Edits to a 63-residue minibinder against a response regulatory domain from Alphaproteobacteria

The surface this binder covers is mostly one helix of the target and the loops beside it: a greasy strip with acidic residues along it. The target is a response regulatory domain-containing protein from Alphaproteobacteria, and the sequence shown may be one domain of it.

Target sequence: MNNSLGHRARILIVEDEPLIALDLEGMLLEADFEVVDIAGTIERALAFIELGKLDAVLLDANLKGVSSAPVAVALAELGLPFLVLSGYAADQQPEAFRAGSYLQKPASPAQIIKLLNDILTEKQV

Starting binder: MAERERRFSRSERERERFERRFLRLAEEYKGDEEARRFLLEIAERYAGGSFRRGFRYVLKLLQ

Co-folded model of the target and the binder:
């Protein structure tokens, strides 16, 4: 296990469903992540990404019926790690999501936390 | 207010923000049985962890 950040990993949650976002926030805080905030729209997510104070992003693939692929494009361009959560299989997703890790819903807290740690501390994932 | 914020750890402030968000959503979704059930599951999941102090009253309100 390589945890050499020297600080709690700073995660942005991109999720439009308030109750799901709250559950994700609690999950990350319990696992000793810093939750920078919750962004329910592409615009808010992009604004946080431009601030440059993130270590990774937990990204729902769909925001109120709109693909979050534009967020994935921005993350890939910056080389910022991200984990996509989706109700669909990975091969049914826009190519932009391939720059990140992918987890099909339903996903357990253990699965989410493991993958976030992998993308933050691993180079051979 | 600023001095008190500097005395709290960032982790404690984040947990307080989570608790406030939880309470706001519990009020917003008052009367929605499915939302209430989901909020109760969230509260139960975190009541035994580092949120214990903030969740005692929430668990009583939701039950």
């Amino acid at each position: 296990m390589n945890n050499s950040l020297g600080h709690r990993a700073r995660i942005l949650i991109v999720e439009d469903e308030p109750l799901i976002a709250l559950d994700l926030e609690g999950m990350l805080l319990e696992a000793d992540f810093e939750v920078v905030d919750i962004a329910g729209t592409i615009e808010r997510a992009l604004a946080f990404i431009e601030l440059g104070k993130l270590d990774a992003v937990l990204l729902d693939a769909n925001l109120k019926g709109v693909s979050s692929a534009p967020v994935a494009v921005a993350l890939a361009e910056l080389g910022l790690p991200f984990l996509v959560l989706s109700g669909y299989a990975a091969d049914q997703q826009p190519e932009a999501f391939r720059a990140g890790s992918y987890l099909q819903k339903p996903a357990s807290p253990a699965q989410i936390i493991k993958l976030l740690n992998d993308i933050l501390t691993e180079k051979q994932v | 207010m600023a001095e008190r914020e500097r005395r709290f750890s960032r982790s404690e402030r984040e947990r307080e923000r989570f608790e406030r968000r939880f309470l706001r959503l519990a009020e917003e979704y008052k009367g929605d049985e499915e939302a209430r059930r989901f909020l109760l599951e969230i509260a139960e999941r975190y009541a035994g962890g580092s949120f214990r102090r903030g969740f005692r009253y929430v668990l009583k309100l939701l039950q």

On the target, the helical part of the site includes P18, L19, L22, D23, E25, G26, M27, L29 and E30, and the loops add R8 and E34 to I38. The binder met it with its second and third helices. In the starting model, binder F18, F22 and L25 lay on the greasy strip, R17 and R21 paired with target E25, R45 paired with target D23, and Y46 sat near target M27. All structures here are computed models, and each effect comes from an interface score given by a structure predictor; nothing was measured. Each mutant below was built on the best design so far and compared with it.

1. The first mutant carried a single edit, F51Y, on the binder's fourth helix. It scored level with the starting design, so the start stayed the best design so far. F51 had only grazed target E30, and Y51 made no lasting contact. The likely reason is that a side chain at the rim, touching so little, had little to lose or gain from a hydroxyl.

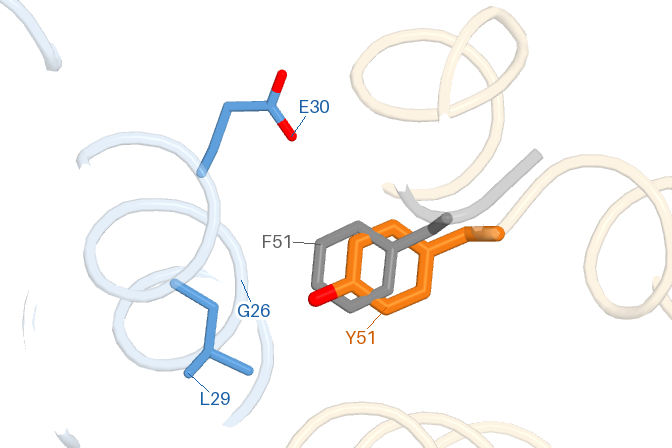
Close-up of F51Y, with the old side chain in gray, the new one in orange and target residues G26, L29 and E30 in blue. Here and below, any dashes link polar atoms that lie close in one sampled model; a bond that most other predictions lack is treated as absent in the text.

2. The next mutant combined E14R/L25A/I42Q. It was strongly disfavored by the calculation and was dropped. Before the edits, E14 paired with target R8 and lay on L29, though close to the like-charged E34; L25 covered target P18, L19 and L22; I42 covered L22 and D23. The mutant's pose was too uncertain to read new contacts from. Losing greasy surface at two positions and placing a positive charge near R8 could all have hurt, but the edits were not separated.

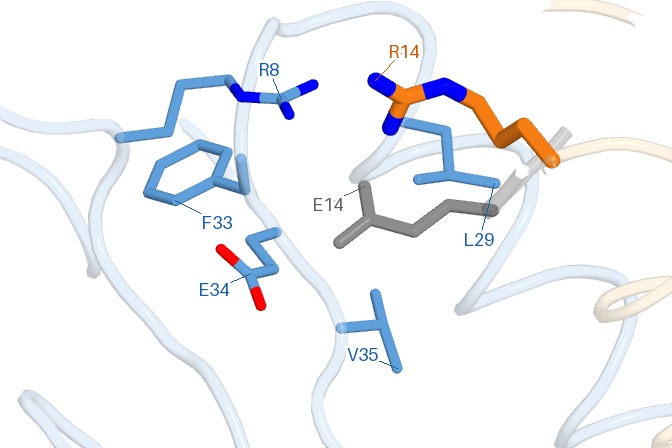
Close-up of E14R, with target residues R8, L29, F33, E34 and V35.

3. Y46T was tested alone, on the binder's third helix. The complex was predicted to be greatly destabilized, and Y46 was kept. Y46 had hydrogen-bonded to D23 and to the backbone of D23 and M27 on the target, while its ring covered G26, M27 and E30. No dependable pose came back for T46. Threonine keeps a hydroxyl but has no ring and is much smaller, which probably explains the drop.

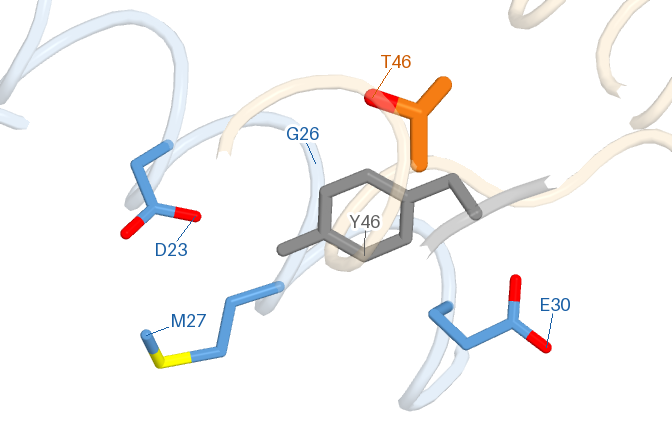
Close-up of Y46T, the mutant laid onto the earlier design's pose, with target residues D23, G26, M27 and E30.

4. Y29Q/L39A/F51Y came next. This mutant scored far below the best design so far and was not carried forward. Y29 and L39 both rested on target L19, from helices 2 and 3. The interface could not be modelled reliably after the change. F51Y had been neutral alone, so suspicion falls on the other two, which together took greasy surface away from L19; neither can be blamed singly.

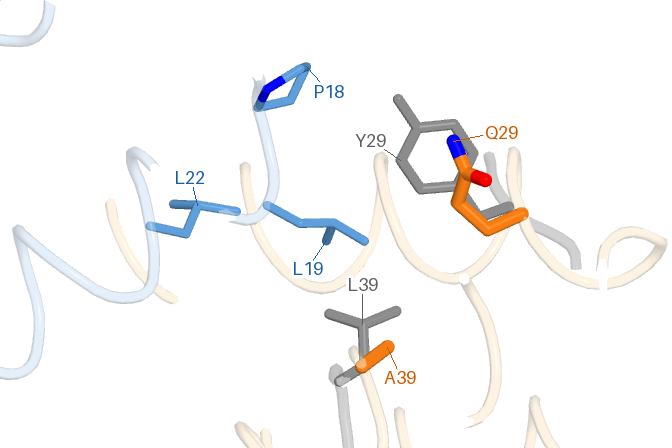
Close-up of Y29Q and L39A, with target residues P18, L19 and L22.

5. E14F was a lone edit on helix 2. It was favored by the calculation, by a clear margin, and became the best design so far. E14 gave up its salt bridge with target R8 and its contact with L29, but also its uneasy closeness to E34. F14 lay against target E34 and V35 instead. A plausible reading is that apolar contact with V35, and relief from like charge, outweighed the lost salt bridge.

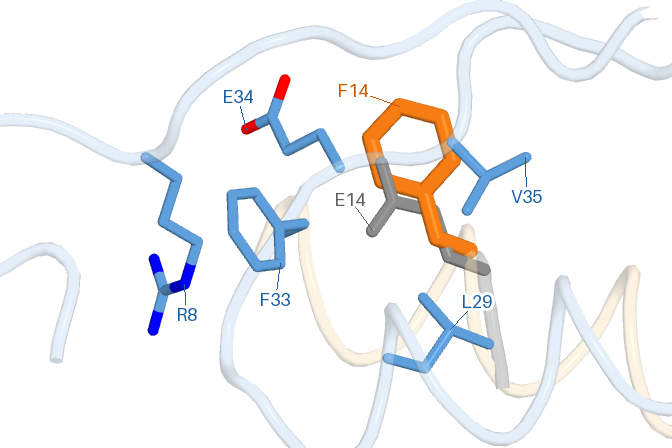
Close-up of E14F, with target residues R8, L29, F33, E34 and V35.

6. R7D changed a residue on the binder's first helix that had no steady contact with the target. The mutant came out about even, and R7 stayed. D7 formed a salt bridge with target R8 but also sat near the like-charged E34. Those two effects may have roughly cancelled.

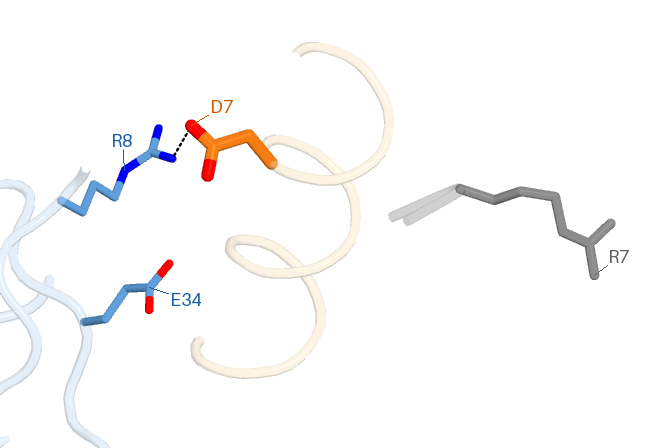
Close-up of R7D, the old binder laid onto the new pose, with target residues R8 and E34.

7. F14V/F18H/F38K replaced three phenylalanines at once. The mutant was predicted to bind much more weakly, and all three rings were retained. V14 shifted from target E34 and V35 to L29. H18 still touched L22, E25, G26 and L29, as F18 had. K38 kept L19 and gained a salt bridge with D23, and binder R15 picked up a hydrogen bond to the backbone of L29. Those gains did not rescue the mutant, perhaps because so much apolar surface had gone; the share of each edit is unknown.

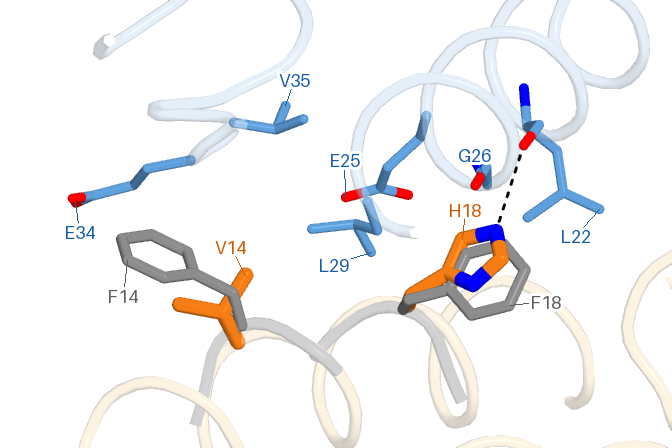
Close-up of F18H and F14V, with target residues L22, E25, G26, L29, E34 and V35.

8. A35Q/F38W/L39A was confined to helix 3. It fell far short of the best design so far and was rejected. A35 had only brushed target L19, F38 covered L19 and D23, and L39 rested on L19. The new pose was not trustworthy. The trio changed size and polarity around L19 all at once, which may have upset the fit, but nothing here shows which edit mattered most.

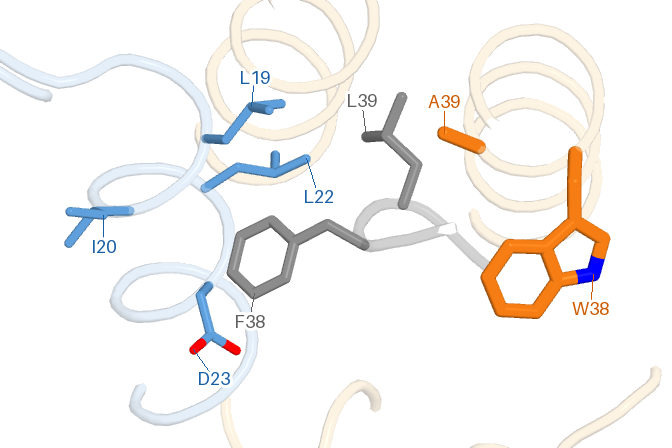
Close-up of F38W and L39A, the mutant laid onto the earlier design's pose, with target residues L19, I20, L22 and D23.

9. S11T/F14L/I42A followed. The calculation disfavored this mutant heavily, so the best design so far was unchanged. S11 had only skimmed target R8, F14 lay on E34 and V35, and I42 on L22 and D23. No reliable contacts could be read afterwards. Both F14L and I42A cut back apolar side chains that touched the target, a likely cause, though they were not tested apart.

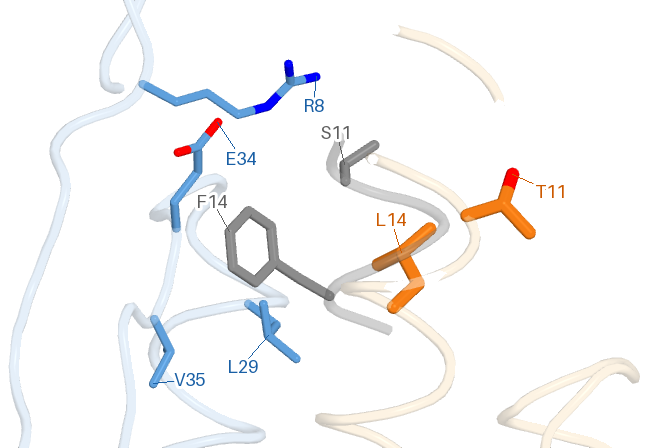
Close-up of F14L and S11T, the mutant laid onto the earlier design's pose, with target residues R8, L29, E34 and V35.

10. F18L, a single edit, swapped one greasy side chain for another in the middle of helix 2. Even so, the complex was predicted to be much less stable, and F18 remained. L18 touched the same target residues, L22, E25, G26 and L29, while nearby F14 lost its contact with V35. Leucine lacks the flat aromatic ring, so it probably filled this spot less well.

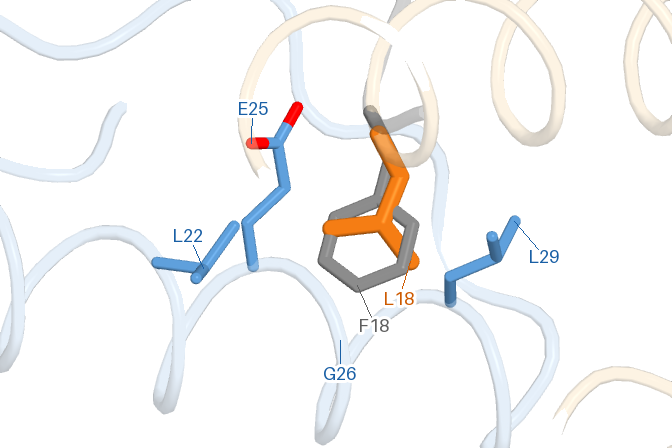
Close-up of F18L, with target residues L22, E25, G26 and L29.

11. R7D/F38I/S50M spread its edits over three helices. It scored neither clearly above nor clearly below the best design so far, and was set aside. The backbone of D7 hydrogen-bonded to target R8. I38 kept L19 but let go of D23, and M50, where serine had touched nothing, lay on G26, L29 and E30. The added contact from M50 brought no net gain, and the contacts do not say why.

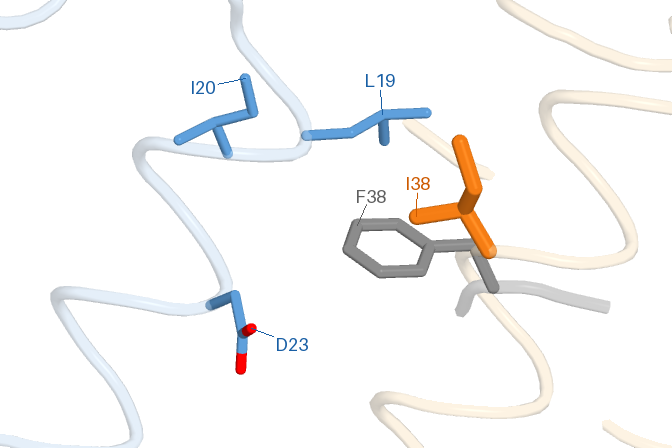
Close-up of F38I, with target residues L19, I20 and D23.

12. R15F was made alone on helix 2. It was predicted to bind more weakly, by a plain margin, so R15 stayed. In the best design so far, R15 formed a salt bridge with target E30; F15 lay on L29 instead. Here the lost charge pairing seems to have cost more than the greasy contact returned.

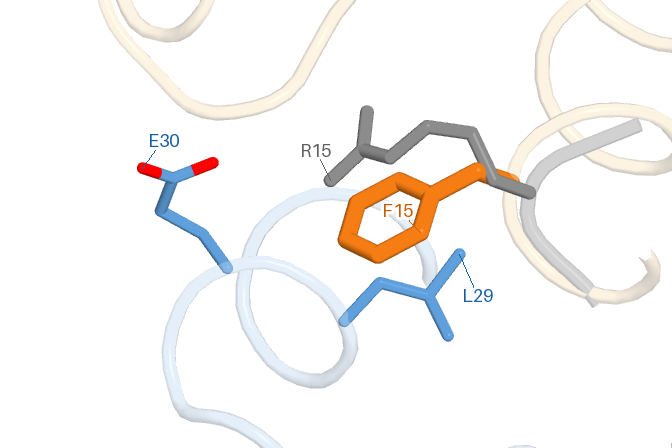
Close-up of R15F, with target residues L29 and E30.

13. F22L/F38I/E41S was the next combination. This mutant scored clearly above its parent and replaced it as the best design so far. The binder's new L22 still lay on the target's own L22, I38 held L19 without D23, and position 41 touched nothing before or after. Binder R21 gained contact with target E25. Smaller greasy side chains may have settled better here, but the contacts changed little and the credit cannot be divided.

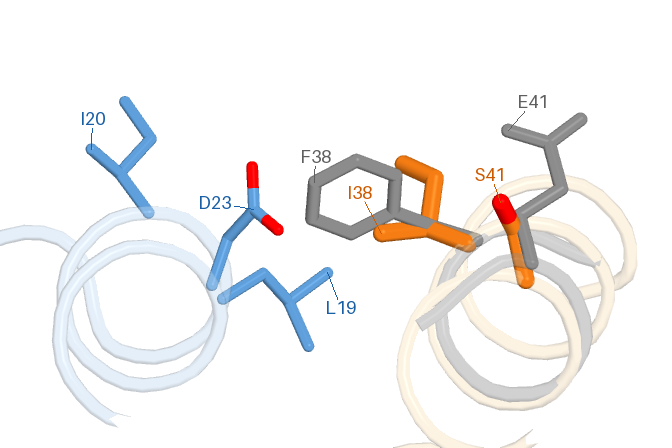
Close-up of F38I and E41S, with target residues L19, I20 and D23.

14. E3R reversed a charge on helix 1. The prediction barely moved, and E3 was kept. Neither side chain had a steady contact with the target, which fits the flat result.

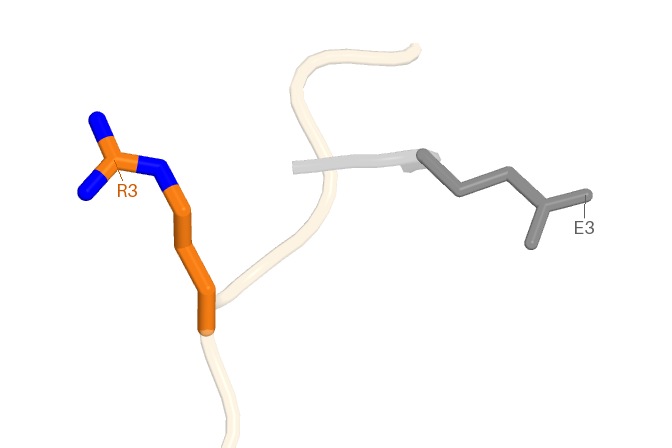
Close-up of E3R, the old binder laid onto the new pose, with no target residue close enough to be drawn.

15. E3R/R7D/R24A was predicted to destabilize the complex severely, and it was discarded. Positions 3 and 24 touched nothing on the target, and D7 only grazed R8. Binder R21 lost its contact with target L22. E3R had just been neutral alone, so R24A or the combination is the likelier source, but the contacts leave the size of the drop unexplained.

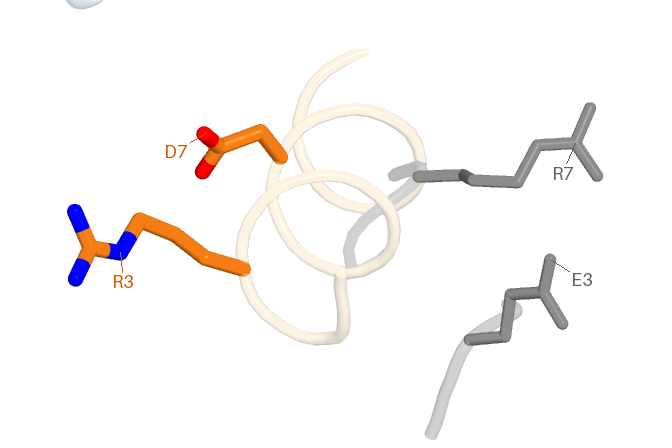
Close-up of R7D and E3R, the old binder laid onto the new pose, with no target residue close enough to be drawn.

16. A2S was a tiny edit near the start of the chain. Nevertheless it scored far below the best design so far, and A2 was restored. Neither residue touched the target. Elsewhere, Y46 gained a hydrogen bond to the backbone of M27 and R21 lost L22. That mixed change does not account for so large an effect, so this result deserves caution.

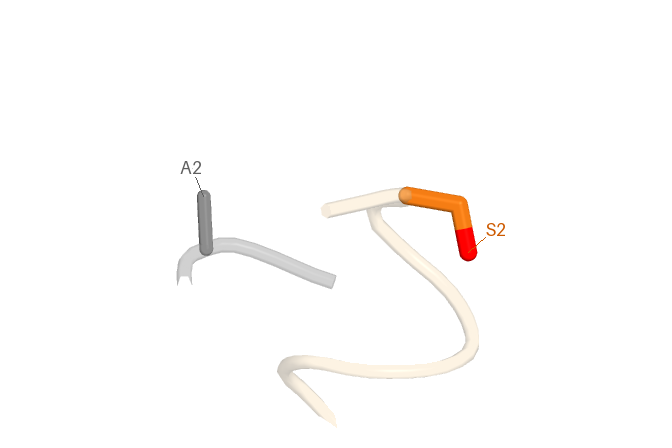
Close-up of A2S, the old binder laid onto the new pose, with no target residue close enough to be drawn.

17. L25N/A35Y/R45Q altered helices 2 and 3. The mutant was very strongly disfavored, and none of it was retained. L25 had covered target P18 and L22, A35 had just reached L19, and R45 had paired with D23. The pose was no longer dependable. A polar group on a greasy patch and the loss of a charge opposite D23 are both reasonable suspects, still untangled.

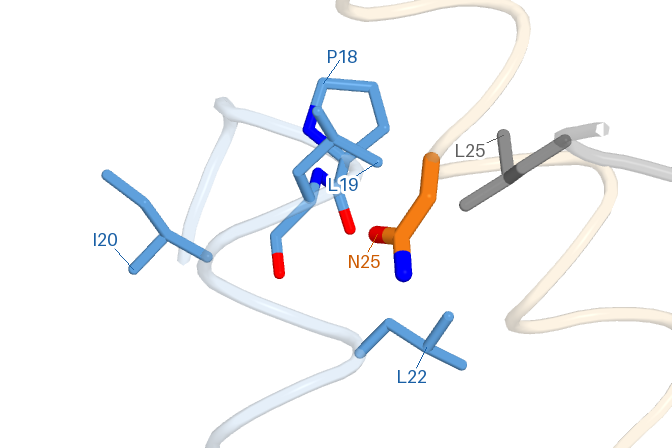
Close-up of L25N, the mutant laid onto the earlier design's pose, with target residues P18, L19, I20 and L22.

The overall best was therefore the mutant from paragraph 13, which differs from the start by E14F/F22L/F38I/E41S and scored far above it.

Final binder: MAERERRFSRSERFRERFERRLLRLAEEYKGDEEARRILLSIAERYAGGSFRRGFRYVLKLLQ

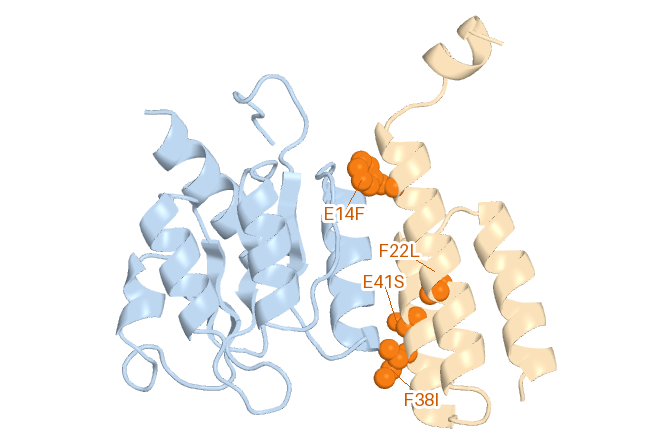
The whole final complex, with the target in pale blue, the binder in pale orange and the side chains that differ from the start as orange spheres.

What does this target want from a binder? The predictions favor an aromatic, greasy core on helix 2. F18 is the firmest case, since leucine alone cost a great deal there. Phenylalanine also beat glutamate at position 14, beside V35; valine and leucine appeared there only in failed combinations. L25 and I42 cover the strip around target L22, and Y29 and L39 cover L19; polar or trimmed replacements failed at all four, but always in company. Position 38 tolerated isoleucine, while lysine and tryptophan appeared only in losing groups.

Around that core, the target's acidic residues call for positive charge. R15 is supported by a single edit; R17, R21 and R45, which pair with E25 or D23 in the final model, rest mainly on their contacts. Y46 should keep its large ring and hydroxyl, as threonine was a poor stand-in. The predictions advise against shrinking or polarizing the core, and against trading R15 for grease. Edits away from the interface are not automatically safe: E3R was neutral, yet A2S was not, for reasons the model does not show.